The target is a DUF2190 family protein from Eubacteriales, possibly a single domain of it. Its site combines short strands with neighbouring loops, and the binder is an antibody Fv with a heavy chain (HC) and a light chain (LC).

Target sequence: MNYNQIGDVTATFRTSGNVLVGDLVSLKENSTVQSAAADEEIIGVCVSKNGIYAGVQVRGGVTVACADSALKVGYRQLKAAADNKIALGTAGAYHLVVSVDTAAETAMVLL

Starting antibody: VH: QVQLVQSGAEVAKPGTSVKLSCKASGYTSTNYSDQWVKQRPGQGLEWIGTIYYEDGDTGYAQKFQGKATLTADKSSKTVYMHLSSLASEDSAVYYCARIEYGKPYSIVYWGQGTSVTVSS VL: DIVMTQSHLSMSTSLGDPVSITCKASQDVLFQLAWYQQKPGQSPRRLIYSARRQDIGVPDRFTGSGAGTDFTFTISSVQAEDLAVYYCQQHLRKLYTFGGGTKLEIK

Numbering runs sequentially along each chain, and antibody residues carry the prefix HC or LC. Every structure, and every gain or loss described here, is a computational estimate rather than a measurement. Each design is made from and compared with the reference, the best design so far, which is initially the starting antibody.

LC L30→W is predicted to be very harmful. The leucine, in CDR-L1, rests against target T63, V64, A65 and T106, whereas the tryptophan design has no reliable binding pose. The indole ring is probably too large for this strand surface.

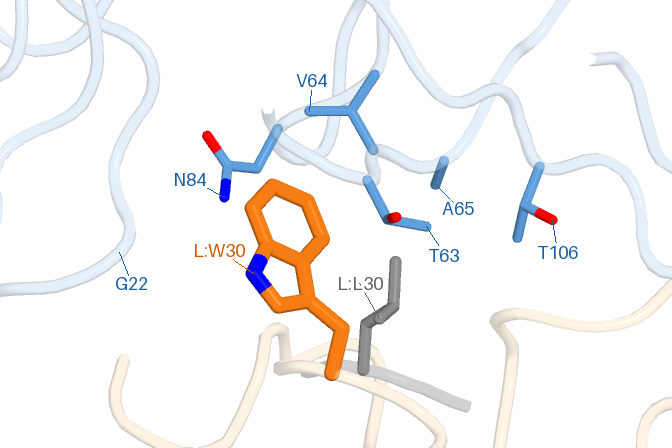
LC L30→W beside target G22, T63, V64, A65, N84 and T106, with the old side chain gray, the new one orange and target residues blue. Only one of the repeated predictions is pictured each time, with dashes for its possible hydrogen bonds; a bond that most other predictions lack is treated as absent in the text.

HC S106→P ranks far lower. This CDR-H3 serine hydrogen-bonds to target D83 through both backbone and side chain. Proline has neither an amide hydrogen nor a hydroxyl to offer, which may explain why the complex cannot be modelled with confidence.

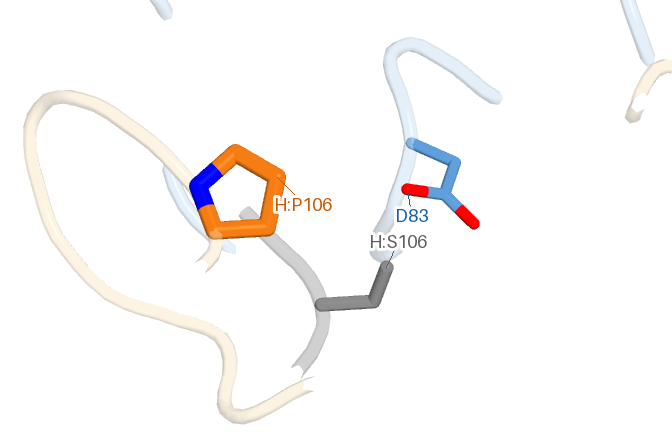
HC S106→P with target D83.

LC R53→L is expected to reduce affinity sharply. In CDR-L2, the arginine forms a salt bridge with target D23, hydrogen-bonds to S35 and the N18 backbone, and lies against L20. Leucine could supply only the nonpolar contact, and no dependable pose emerges.

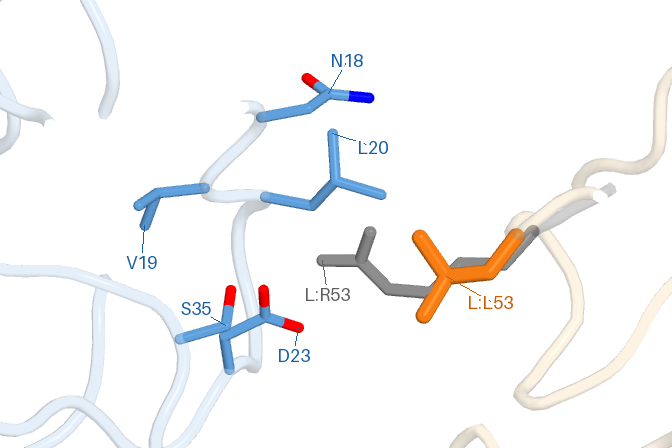
LC R53→L with target N18, V19, L20, D23 and S35.

HC P104→I / LC R53→D / LC R93→H underperforms badly in silico. Originally, HC P104 touches target A37, while LC R93 in CDR-L3 bonds to the target A67 backbone and contacts A67, D68, S69 and E105. The new pose is uncertain. Aspartate facing target D23 is a plausible liability, though the mutations cannot be judged separately.

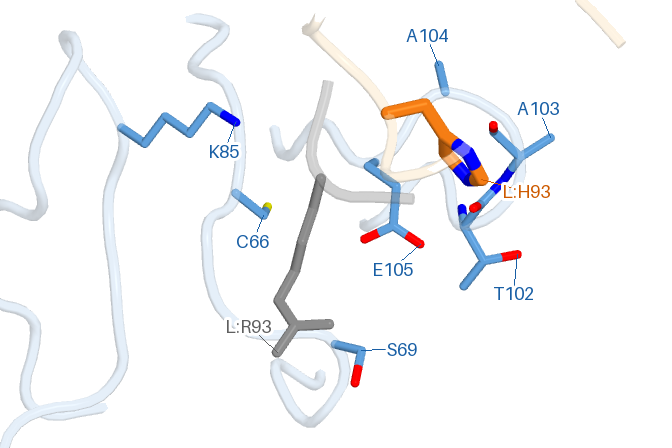
LC R93→H, overlaid on the reference pose, with target C66, S69, K85, T102, A103, A104 and E105.

For HC S106→G / LC R53→P / LC R93→F, the predicted effect is strongly negative. The design gives up the hydroxyl that binds target D83 and the arginines facing target D23 and E105. With no trustworthy pose, we can only suspect these combined polar losses.

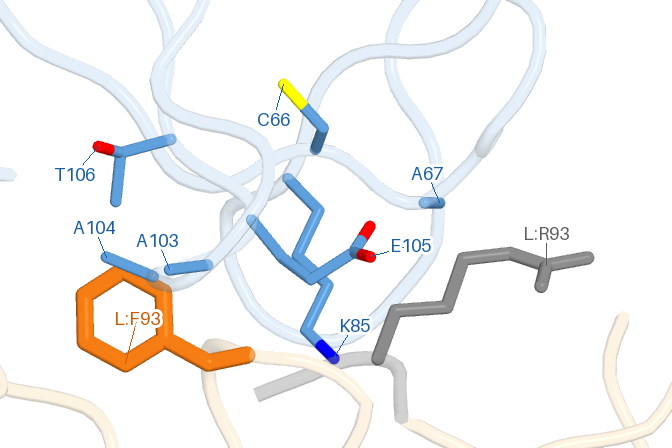
LC R93→F, overlaid on the reference pose, with target C66, A67, K85, A103, A104, E105 and T106.

LC L92→I / LC Y96→R ranks higher and becomes the reference. Leucine touched target A104; isoleucine instead meets A65 and T106 and makes a backbone hydrogen bond to K85. Nearby, LC R93 trades target A67 for the A103 backbone, and the LC K94 backbone bonds to target E105. HC D57 loses its bond to target S69.

LC Y96 had no lasting contact, and its replacement puts a positive charge near target K85, normally a drawback. A better-seated CDR-L3 may outweigh this, but neither mutation can be credited alone.

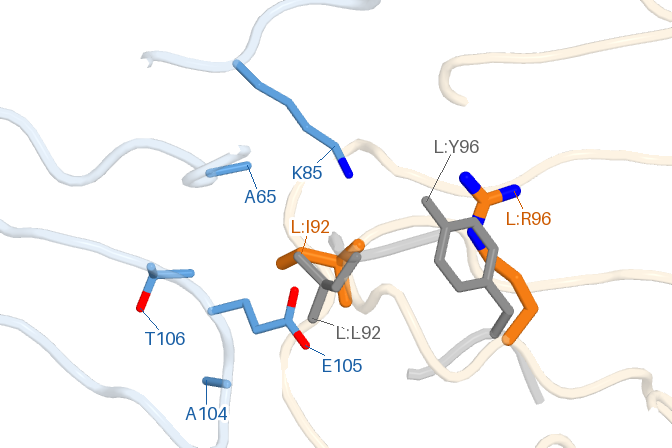
LC L92→I / LC Y96→R with target A65, K85, A104, E105 and T106.

HC Y101→W ranks much lower. Both rings contact target A82, but the reference's backbone hydrogen bond between HC P104 and target D83 disappears. The larger ring may push CDR-H3 out of position.

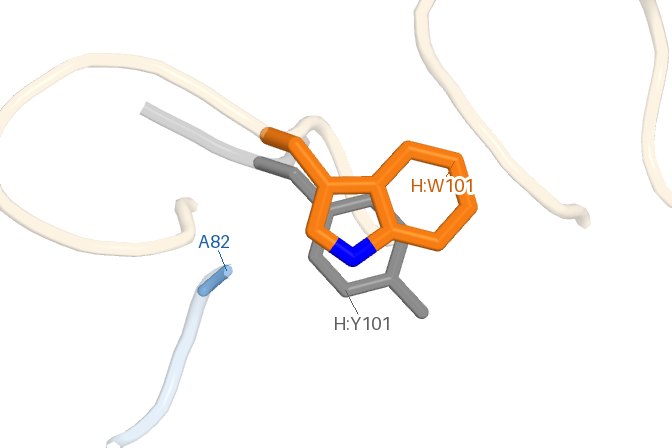
HC Y101→W with target A82.

HC Y105→R / LC Q32→E is predicted to be highly harmful. The tyrosine only grazes target S35 and D83, whereas the glutamine lies against target A65 and K85 and bonds to the D83 backbone. No convincing pose remains. Glutamate lacks glutamine's side-chain hydrogen-bond donor, one possible cause, though the arginine may contribute.

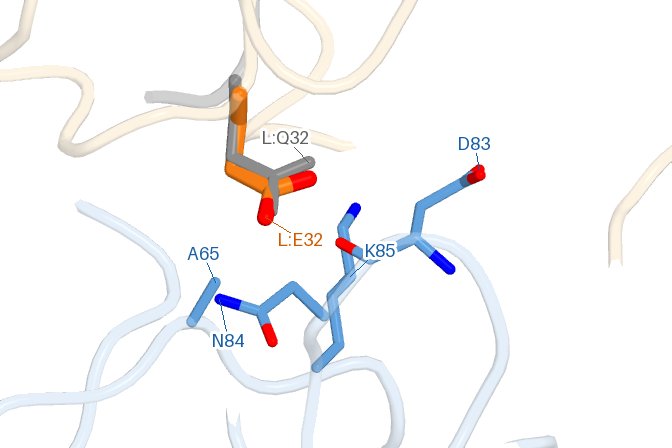
LC Q32→E with target A65, D83, N84 and K85.

HC P104→W / LC L30→V underperforms by a wide margin in silico. Tryptophan keeps proline's contacts with target A37 and D83 and adds packing and a hydrogen bond at S35. Valine, however, loses leucine's hold on target V64 and A65, merely brushing T63 and T106, and LC I92 loses its bond to target K85. The light-chain losses may outweigh the heavy-chain gains.

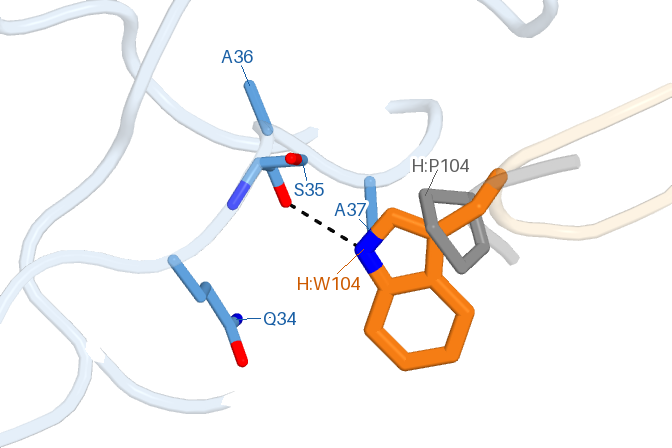
HC P104→W with target Q34, S35, A36 and A37.

A large drop in affinity is expected from HC K103→W / LC R53→H. Lysine and tryptophan both only skim the target near A38. Histidine still contacts target L20 and hydrogen-bonds to D23, but the salt bridge and the bonds to N18 and S35 are gone. A shorter, mostly neutral side chain seems a poor stand-in for arginine.

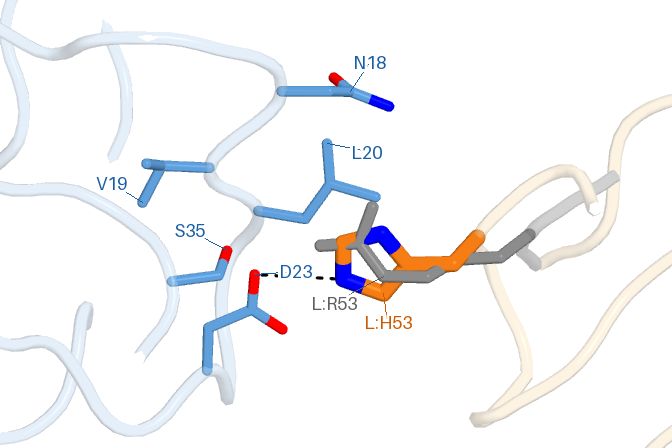
LC R53→H with target N18, V19, L20, D23 and S35.

HC Y101→F / HC G102→D / LC F31→I ranks lower. Phenylalanine preserves the packing against target A82, while aspartate loses glycine's faint contact there. At LC 31, a glancing contact moves from target V21 and G22 to N84. These small shifts do not clearly explain the result.

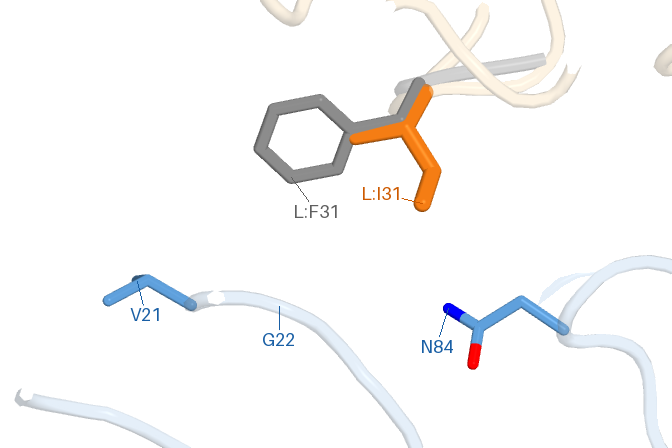
LC F31→I with target V21, G22 and N84.

The predicted effect of LC L30→T / LC I92→E is heavily negative. The original side chains together cover target V64, A65 and T106, and without them the antibody cannot be placed reliably. Polar replacements probably suit this largely nonpolar patch poorly, and glutamate may also be repelled by target E105.

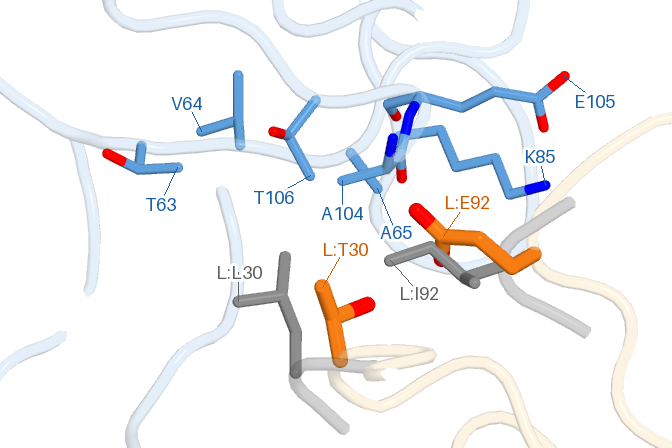
LC L30→T / LC I92→E with target T63, V64, A65, K85, A104, E105 and T106.

LC R53→Y / LC R93→Q ranks far below the reference. Tyrosine maintains the contacts with target N18, L20 and S35 and hydrogen-bonds to D23, while glutamine keeps the bond to the target A103 backbone. Yet both arginines' salt bridges, to target D23 and E105, are lost, and a new one from LC R52 to target D23 does not rescue the design. Charge at these particular positions appears to matter.

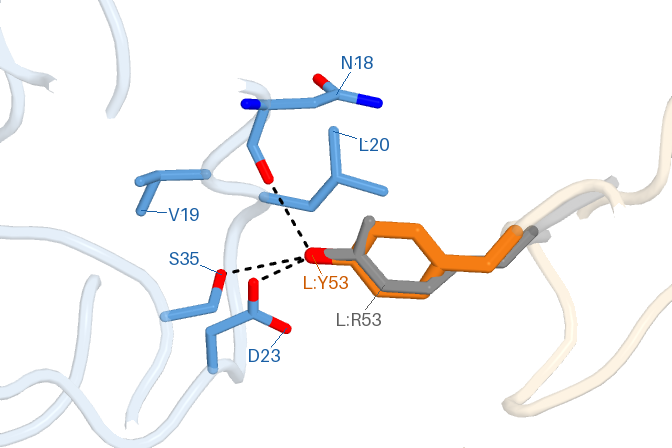
LC R53→Y with target N18, V19, L20, D23 and S35.

HC Y101→S / HC S106→R is expected to reduce affinity greatly. It removes the ring on target A82 and the hydroxyl bonded to D83, leaving no credible pose. Arginine could in principle pair with aspartate, but may be too long for a place that serine fits.

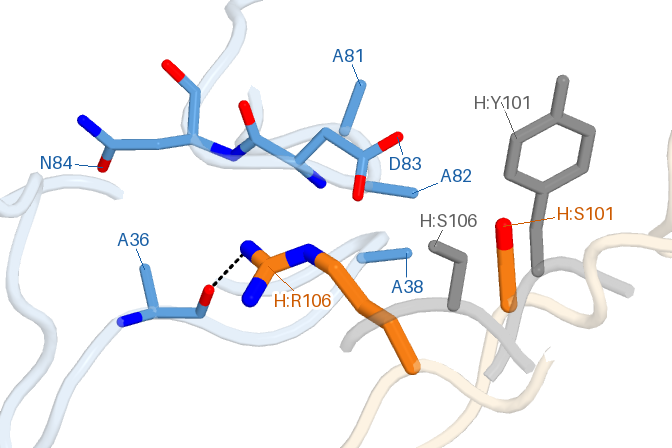
HC Y101→S / HC S106→R with target A36, A38, A81, A82, D83 and N84.

HC K103→M / HC Y105→Q / LC I92→T underperforms in silico. Both heavy-chain positions stay marginal to the interface. Threonine contacts target E105 in place of isoleucine's A65, T106 and K85, and LC R93 loses its bond to target A103. Despite some gains elsewhere, an unsettled CDR-L3 is a plausible cause.

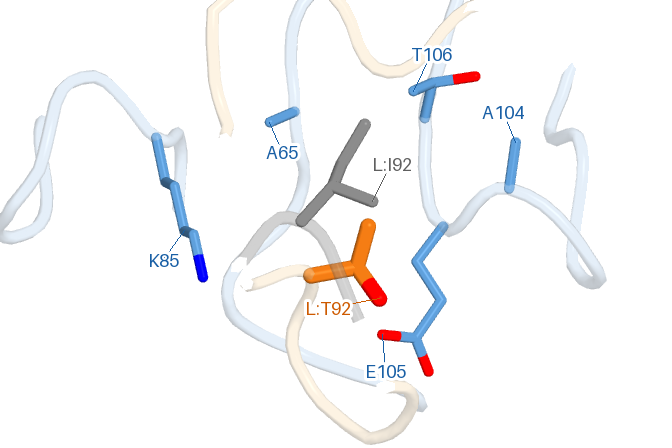
LC I92→T with target A65, K85, A104, E105 and T106.

HC K103→M / LC H91→D is predicted to be harmful. Methionine grazes target A37 and A38 as lysine did, and aspartate retains histidine's backbone bond to target K85. The contacts leave the decline unexplained, although both mutations make the antibody less positive against a site rich in acidic residues.

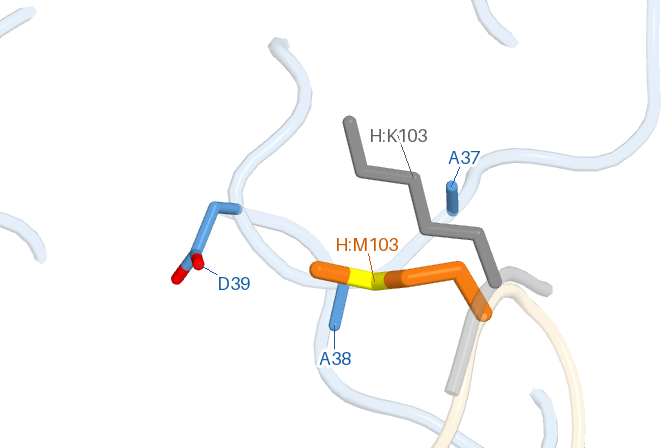
HC K103→M with target A37, A38 and D39.

HC P104→R is expected to enhance affinity and becomes the reference. Arginine keeps the packing on target A37 and the backbone bond to D83, and now also lies against S35 and bonds to its backbone. Its reach and hydrogen-bond donors probably account for the gain. Tryptophan made similar contacts, so that design may have suffered from its accompanying LC L30→V, or from the ring's bulk.

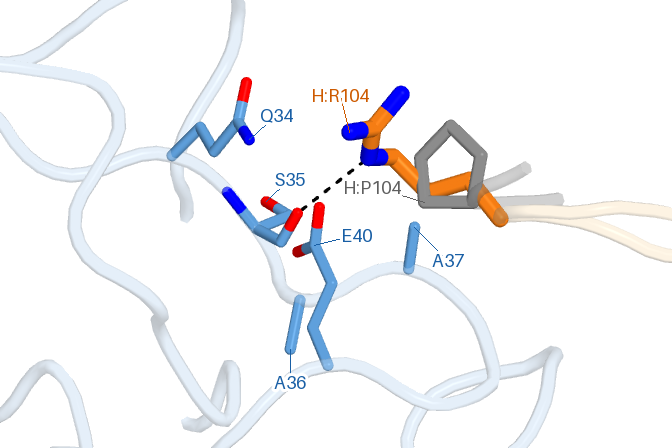
HC P104→R with target Q34, S35, A36, A37 and E40.

HC D34→M / LC V29→L / LC F31→Y outperforms the reference in silico and is kept. HC 34 in CDR-H1 and LC 29 in CDR-L1 have no persistent target contact before or after. Phenylalanine rested on target G22, whereas tyrosine only brushes V21 and G22. The contacts do not account for the gain, which might come from better internal support of the loops.

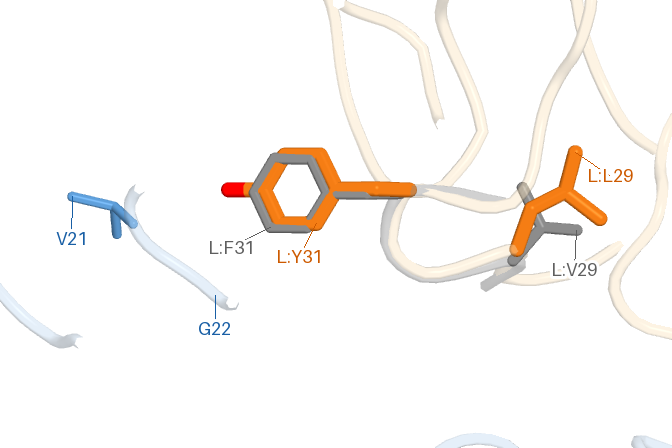
LC V29→L / LC F31→Y with target V21 and G22.

This is the best design overall, carrying HC D34→M / HC P104→R and LC V29→L / LC F31→Y / LC L92→I / LC Y96→R. It ranks far higher than the starting antibody, and its interface is predicted with confidence.

Final antibody: VH: QVQLVQSGAEVAKPGTSVKLSCKASGYTSTNYSMQWVKQRPGQGLEWIGTIYYEDGDTGYAQKFQGKATLTADKSSKTVYMHLSSLASEDSAVYYCARIEYGKRYSIVYWGQGTSVTVSS VL: DIVMTQSHLSMSTSLGDPVSITCKASQDLLYQLAWYQQKPGQSPRRLIYSARRQDIGVPDRFTGSGAGTDFTFTISSVQAEDLAVYYCQQHIRKLRTFGGGTKLEIK

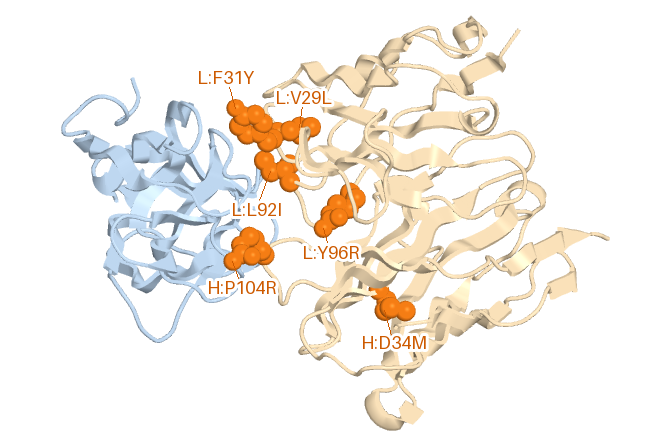
The final complex, with the target pale blue, the antibody pale orange and the side chains that differ from the start as orange spheres.

For this target, the predictions favor arginine at LC 53, facing target D23, and at LC 93, facing E105, although the latter was never changed alone. They favor medium aliphatic side chains on the target's V64, A65 and T106 patch: leucine at LC 30 and isoleucine at LC 92. Around target D83, they favor the hydrogen-bond donors HC S106 and LC Q32, with tyrosine at HC 101. Arginine at HC 104 extends the interface to target S35 and, in the final model, Q34. Target K85 accepts backbone bonds from LC H91 and LC I92.

The predictions argue against tryptophan at LC 30 or HC 101, proline at HC 106, and giving up the charge at LC 53. Polar replacements at LC 30 and LC 92 and new acidic residues at the interface also look unfavorable, though they were tried only alongside other mutations.